The target was a plasmid stabilization protein from Flavobacteriaceae.

Target sequence: MEEQSSYLVEITSKAEQYYWSLLVHLYENHSIESANKKSDEIIALAMSLNVNPQRGSLEEDLAHFNKEFRSLIYRITKRKTVKIIYLIDELTNKVYVTDFFATLMNPDRKKKRS

Starting nanobody, numbered sequentially along the chain: QVQLQESGGGSVQAGGSLTLSCAASGYTKDIYLMGWFRQAPGKENEGVAAIFVRSGSTTYADSVKGRFTISRDNAKDTVYLRMNSLKPEDTAIYYCASINLDRRRLRAVHYWGQGTQVTVSS

Predicted structure:
Amino acid sequence: MEEQSSYLVEITSKAEQYYWSLLVHLYENHSIESANKKSDEIIALAMSLNVNPQRGSLEEDLAHFNKEFRSLIYRITKRKTVKIIYLIDELTNKVYVTDFFATLMNPDRKKKRS
Amino acid sequence: QVQLQESGGGSVQAGGSLTLSCAASGYTKDIYLMGWFRQAPGKENEGVAAIFVRSGSTTYADSVKGRFTISRDNAKDTVYLRMNSLKPEDTAIYYCASINLDRRRLRAVHYWGQGTQVTVSS
């Protein structure tokens, strides 16, 4: 790679609603201090996609939308993770975060959200 | 730093209305979302409503949909929670919260107000 592009990260309105639902879940299941830290770390991880967004794993379950979805994983606990699901638009140097998906809460919901 | 100040709490009979305000001051240009949480005695902290500053999108807990409305006055960095058709179950301390997001430094910080009491009597 001769030059590393910087991207503008945009969180879609639907992803924002999923992020809020995740916040509510965190406060229901963790201390206030832990939920604050986890929620802040999750959104900061999404914003880190401004550099090297190709590092995320391909989401083959979403391939039927004719778009190359990728994800980063944030670990809430040993058994609970959040996938930050996104698309890269190389023509505009933008990353669109489309979902914050908790993997133990609703796996079938991921297939319908794109 | 951001400071959040709630106001507008009080006592009201069931079926009544109240409007809460949350004024943000200090370094407010990085606010990403503002929202309301509530906590009743012996219960967990419950998310009530939120507004995303840039997009204007809003979201609500199922328990308050159709009764509560969140809005923002962009000129004043103030968020309002209009609460109609209040029920005794809405009795709680209501906390304003913000998440501030520094996109250049990849940092997020949570701020909380001191809370305002809402009491709904039957």

All structures and binding outcomes here were computed predictions, not measurements.

## Variant 1: Arg103→Ile + His110→Lys

The first variant carried Arg103→Ile + His110→Lys in CDR3. Predicted affinity for the target worsened. Ile103 packed on the target's Met47, as arginine had. His110 had hydrogen-bonded to the target's Tyr27 and Asp40; lysine instead packed on Tyr27, formed a salt bridge with Asp40 and hydrogen-bonded to Ser39 and the Asn36 backbone. These plausible contacts did not explain the loss. The starting design remained the running best.

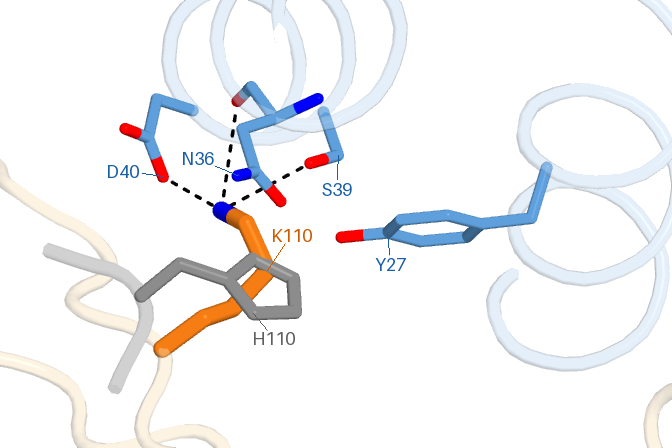
His110→Lys near Tyr27, Asn36, Ser39 and Asp40, with the old side chain gray, the new one orange and target residues blue. Throughout, dashed lines are the polar contacts of just the one model drawn; the description keeps to bonds found in a majority of the models.

## Variant 2: Tyr32→Trp + Val109→Ser

When it came to Tyr32→Trp + Val109→Ser, predicted binding got better. In CDR1, Trp32 kept tyrosine's packing on the target's Tyr19 and Ile43, reached Ile11 and hydrogen-bonded to Glu16. An indole suits such a site, offering a broad nonpolar face and an NH donor. In CDR3, Ser109 only grazed the target's Asp40, like valine before it. The mutations were not tested separately, and both were carried forward.

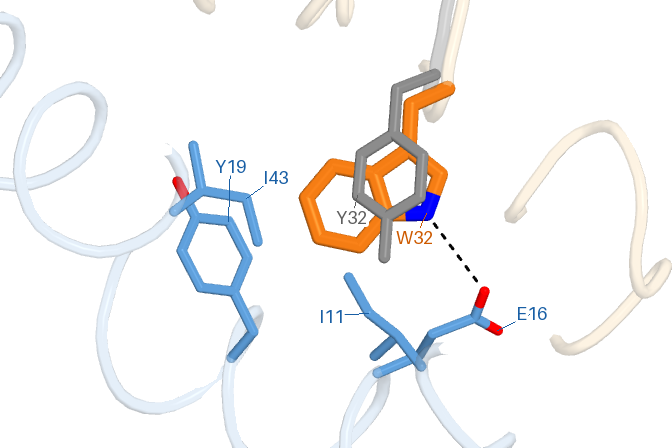
Tyr32→Trp with the target's Ile11, Glu16, Tyr19 and Ile43.

## Variant 3: Leu101→Ile + His110→Ser

For Leu101→Ile + His110→Ser, predicted affinity improved. Leu101 had packed on the target's Ile43, and isoleucine covered Met47 as well. Ser110 gave up histidine's hydrogen bonds to the target's Tyr27 and Ser39 but held Asp40 through both side chain and backbone. CDR2 also gained hydrogen bonds to the target's Glu16 and Gln17, so the benefit had several possible sources. This became the running best.

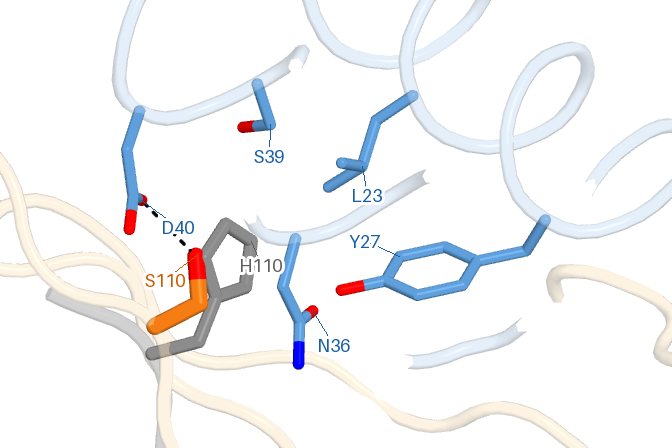
His110→Ser with the target's Tyr27, Asn36, Ser39 and Asp40.

## Variant 4: Ser110→Phe

Next came Ser110→Phe. Predicted affinity fell. Phenylalanine packed on the target's Asn36, Ser39 and Asp40 but lost serine's hydrogen bonds to Asp40. The binder's Arg107 and Ala108 picked up polar contacts with that aspartate, while CDR2 lost its bonds to Gln17. A bulky nonpolar ring probably suited this polar stretch of helix poorly, and serine stayed.

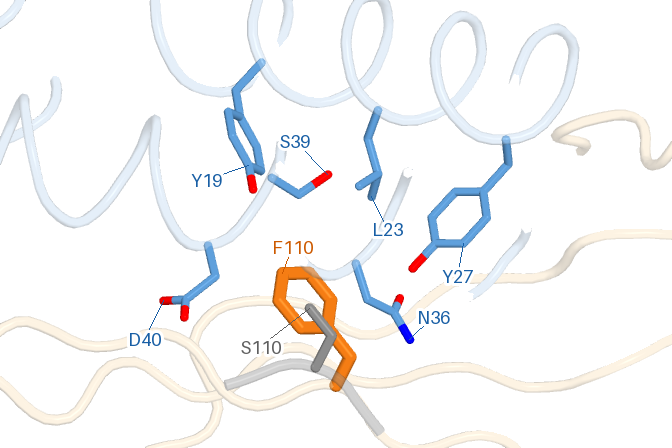
Ser110→Phe with the target's Asn36, Ser39 and Asp40.

## Variant 5: Phe52→Val + Thr59→Ile

With Phe52→Val + Thr59→Ile in CDR2, modelled binding got worse. Val52 still packed on the target's Glu16. Ile59 kept the contact with Trp20 but, lacking a hydroxyl, could only pack on Gln17, where threonine had hydrogen-bonded. The binder's Trp32 and Ser55 also lost their bonds to Glu16. This thinner polar network may have been the cost, and neither mutation was kept.

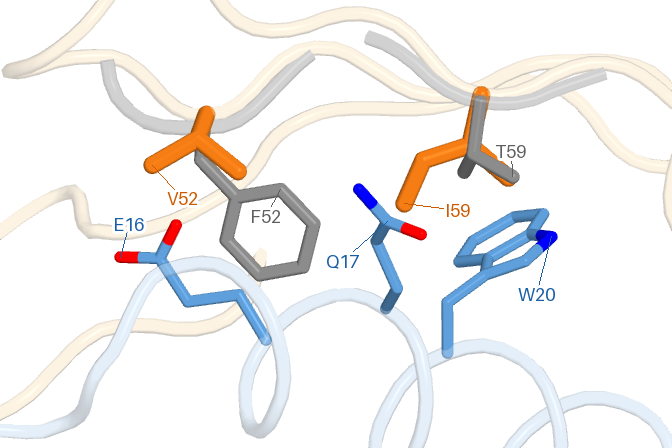
Phe52→Val + Thr59→Ile with the target's Glu16, Gln17 and Trp20.

## Variant 6: Phe52→Trp + Ser110→Gly

For Phe52→Trp + Ser110→Gly, predicted affinity was compromised. Trp52 added packing on the target's Trp20 to the existing Glu16 contact. Gly110, however, made no lasting contact, giving up serine's hold on Asn36 and Asp40. That loss may have outweighed the added packing, although the pairing left the cause open. The running best was unchanged.

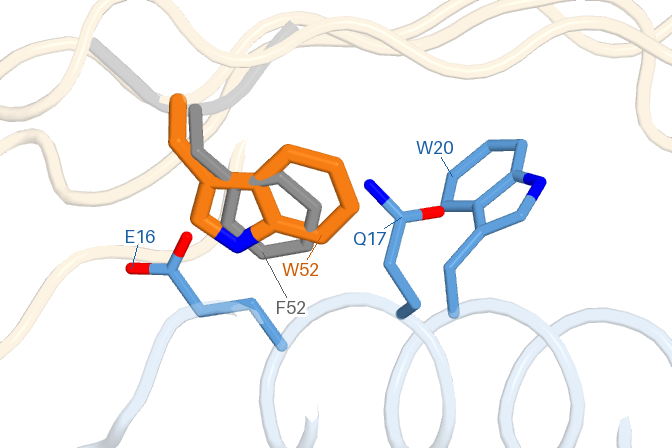
Phe52→Trp with the target's Glu16, Gln17 and Trp20.

## Variant 7: Trp32→Lys

This variant carried Trp32→Lys alone. Predicted affinity dropped sharply. Tryptophan had spanned the target's Ile11, Glu16, Tyr19 and Ile43, whereas lysine settled against nothing, despite the nearby glutamate. The binder's Leu33 also lost its contact with Tyr19. The site apparently needed a broad ring more than a complementary charge, so Trp32 was retained.

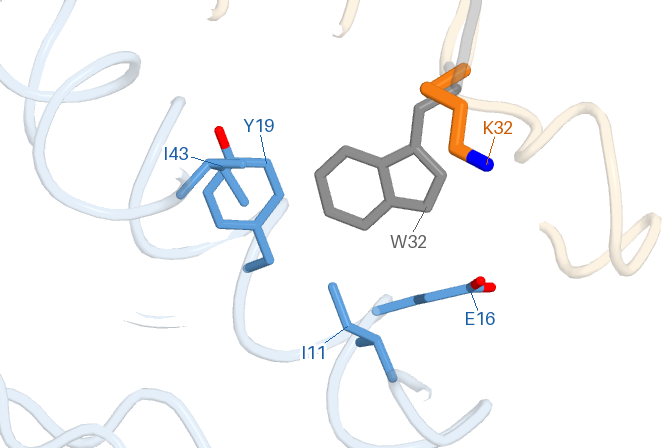
Trp32→Lys with the target's Ile11, Glu16, Tyr19 and Ile43.

## Variant 8: Ala50→Trp + Ser57→Tyr

When it came to Ala50→Trp + Ser57→Tyr in CDR2, predicted binding got much worse. Trp50 reached the target's Leu23 as well as Trp20, but the binder's framework Phe37 lost its own contact with Trp20. Tyr57 traded serine's hydrogen bond to Glu16 for packing on Gln17. Large rings in place of small residues may have crowded this helix, and the pair was dropped.

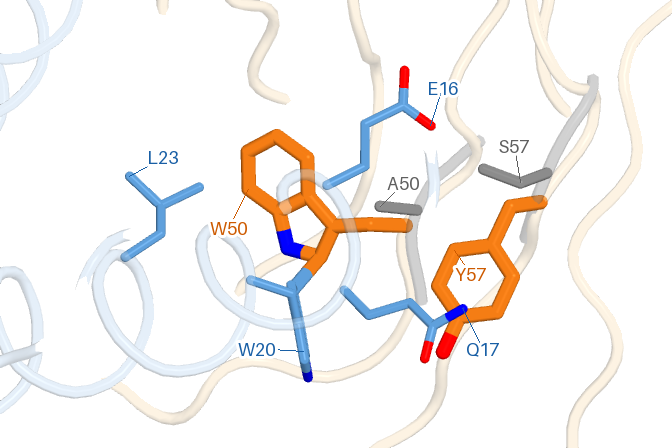
Ala50→Trp + Ser57→Tyr with the target's Glu16, Gln17, Trp20 and Leu23.

## Variant 9: Ser55→Ala + Ile101→Tyr

For Ser55→Ala + Ile101→Tyr, predicted affinity was severely compromised. Without its hydroxyl, CDR2 position 55 no longer hydrogen-bonded to the target's Glu16. In CDR3, Tyr101 kept the contact with Met47 but lost Ile43, perhaps because a long, flat ring fitted less well than a compact aliphatic group. Either loss could have mattered, and neither mutation was carried forward.

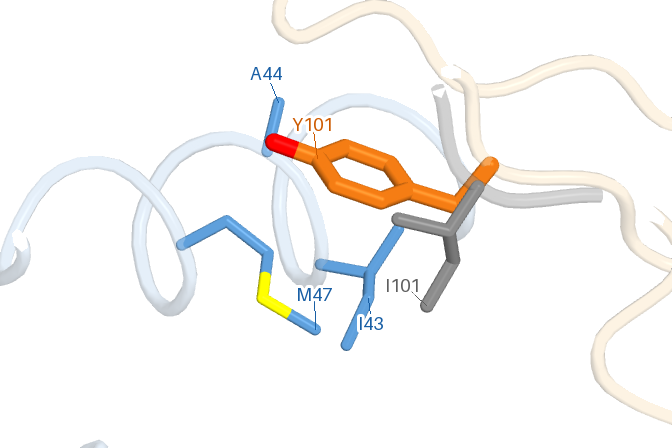
Ile101→Tyr with the target's Ile43, Ala44 and Met47.

## Variant 10: Ala108→Gly

Next came Ala108→Gly in CDR3. Predicted affinity improved. Alanine had packed on the target's Asp40 and Ile43, whereas glycine only brushed them and Ala44. Nearby, the backbone of the binder's Ser109 gained a hydrogen bond to Asp40, and Arg103 regained packing on Met47. Removing the methyl group plausibly let the loop settle better against the helix. This became the running best.

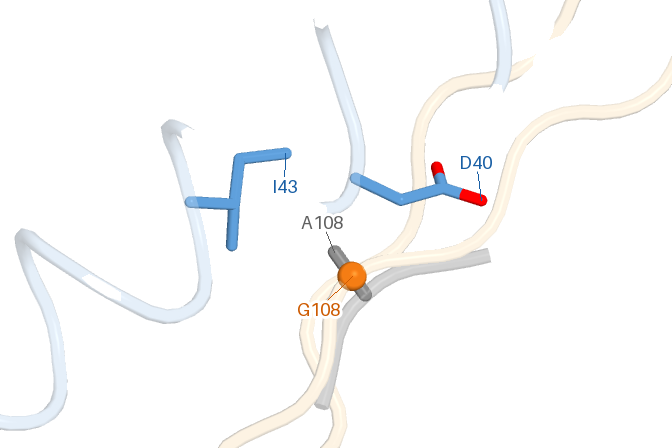
Ala108→Gly with the target's Asp40 and Ile43.

## Variant 11: Ile99→Val

With Ile99→Val, modelled binding stayed about where it was. Both residues packed on the target's Leu23 from the base of CDR3. Valine is also branched and hydrophobic, and isoleucine's extra carbon seemed to add little. The running best kept Ile99.

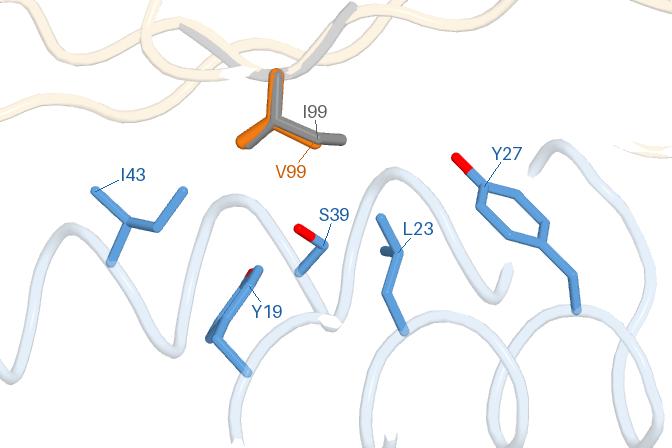
Ile99→Val with the target's Tyr19, Leu23, Tyr27 and Ile43.

## Variant 12: Phe52→His + Arg103→Thr

For Phe52→His + Arg103→Thr, predicted affinity declined. His52 gained a hydrogen bond to the backbone of the target's Glu16 but lost the packing that phenylalanine now made on Trp20. Arg103 had lain against Met47 and reached the backbone of Val9, on a target strand; the short threonine hardly met Met47 and missed Val9. Lost packing at either site could have been responsible, and the pair was dropped.

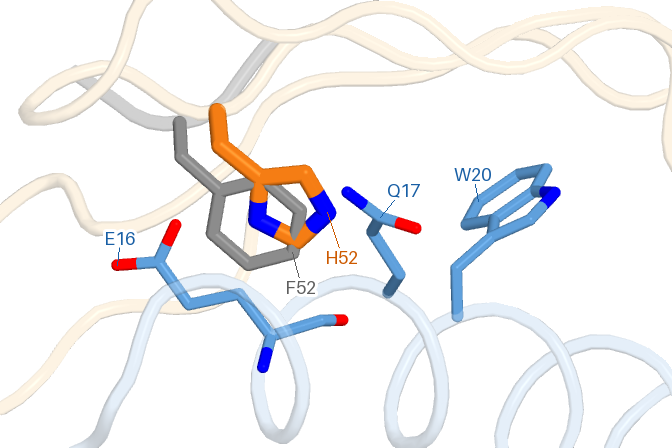
Phe52→His with the target's Glu16, Gln17 and Trp20.

## Variant 13: Ile99→Pro + Arg103→Trp

This variant carried Ile99→Pro + Arg103→Trp. Predicted affinity worsened greatly. Pro99 kept the contact with the target's Leu23 and added Tyr19, while Trp103 packed on Met47 but lost the Val9 hydrogen bond. These modest changes hardly accounted for so large a fall. Proline restricts the backbone and lacks an amide hydrogen, so it may have strained the base of CDR3. Neither mutation was kept.

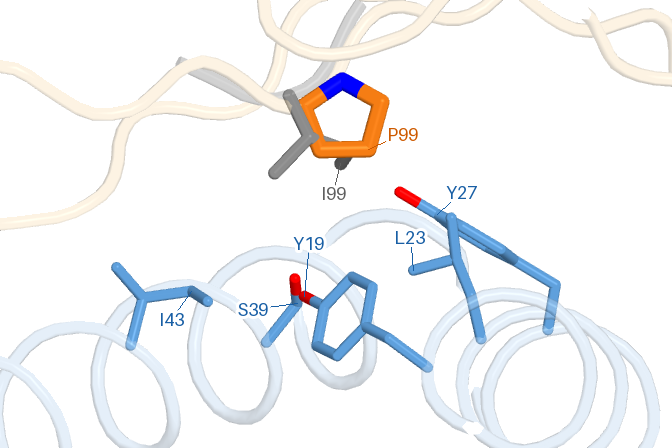
Ile99→Pro with the target's Tyr19, Leu23, Tyr27 and Ile43.

## Variant 14: Thr58→Ser

When it came to Thr58→Ser in CDR2, predicted binding was much the same. Threonine had only skimmed the target's Gln17, and serine made no persistent contact. The binder's Arg103 lost its packing on Met47 without evident cost. Position 58 appeared peripheral, and threonine stayed.

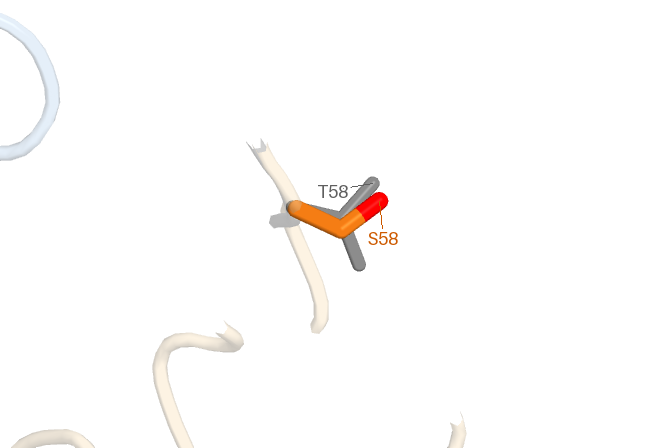
Thr58→Ser, with no target residue close enough to be drawn.

## Variant 15: Ser110→Tyr

For Ser110→Tyr, predicted affinity was far lower. Tyrosine packed on the target's Asn36 and Asp40, but serine's hydrogen bonds to Asp40 disappeared. So did the bond from the Ser109 backbone, although Gly108 gained one. Together with the phenylalanine result, this suggested that a hydroxyl on a long ring could not stand in for one held close to the backbone. Ser110 was retained.

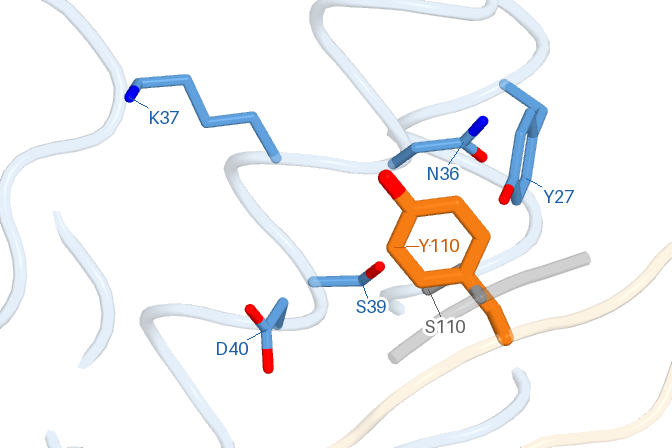
Ser110→Tyr with the target's Tyr27, Asn36, Ser39 and Asp40.

## Variant 16: Leu106→Phe + Gly108→Tyr

Next came Leu106→Phe + Gly108→Tyr in CDR3. Predicted affinity worsened. Leu106 had packed on the target's Met47 and Asn50, but phenylalanine only grazed Asn50. Tyr108 packed on Ile43, Ala44 and Met47, while the Ser109 backbone lost its bond to Asp40. That fitted the idea that bulk at 108 hindered the loop, though the loss of leucine may also have contributed. The running best was unchanged.

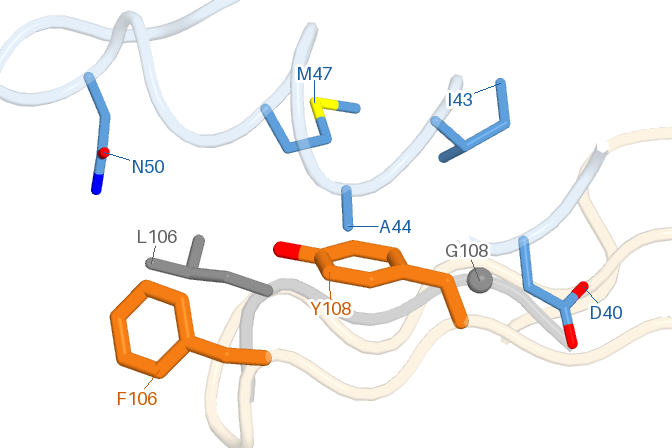
Leu106→Phe + Gly108→Tyr with the target's Asp40, Ile43, Ala44, Met47 and Asn50.

## Variant 17: Ser55→Thr

With Ser55→Thr, modelled binding held roughly steady. Threonine preserved serine's hydrogen bond to the target's Glu16, and its extra methyl group added no contact. Either small hydroxyl residue seemed to serve, and Ser55 stayed.

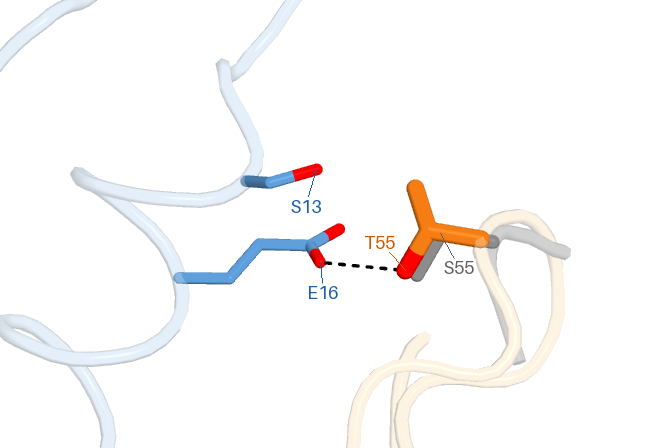
Ser55→Thr with the target's Ser13 and Glu16.

## The final design

The best design overall was variant 10, carrying Tyr32→Trp + Leu101→Ile + Ala108→Gly + Val109→Ser + His110→Ser. It was predicted to bind far better than the starting nanobody, with a confidently modelled interface.

Final sequence: QVQLQESGGGSVQAGGSLTLSCAASGYTKDIWLMGWFRQAPGKENEGVAAIFVRSGSTTYADSVKGRFTISRDNAKDTVYLRMNSLKPEDTAIYYCASINIDRRRLRGSSYWGQGTQVTVSS

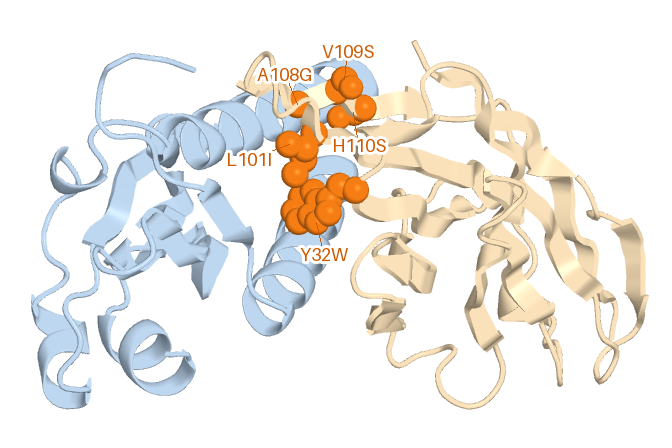
The whole final complex, with the target pale blue, the binder pale orange and side chains that differ from the start as orange spheres.

## What the predictions favored

Along the target helix running from Glu16 to Tyr27, the predictions favored hydrophobic packing edged with hydrogen-bond donors. A large aromatic at binder position 32, tryptophan in the best design, bridged the target's Ile11, Tyr19 and Ile43 and bonded to Glu16, as did a small hydroxyl residue at 55. The binder's Leu33, Phe37, Ala50, Phe52 and Thr59 surrounded the target's Trp20, isoleucine or valine at 99 met Leu23, and framework Phe37 and Trp112 covered Tyr27.

Along the target helix bearing Asn36 to Asn50, they favored a close-lying CDR3. Glycine at 108 and serine at 110 accompanied backbone and side-chain hydrogen bonds to the target's Asp40, while aliphatic Ile101 and Leu106 and the long Arg103 covered the patch around Ile43 and Met47.

The clearest things to avoid were lysine at 32 and phenylalanine or tyrosine at 110, each tested alone. Paired mutations also cautioned, less conclusively, against proline at 99, glycine at 110, removing the hydroxyl at 55 or 59, replacing Phe52 or Arg103, and placing large rings at 50, 57, 101, 106 or 108.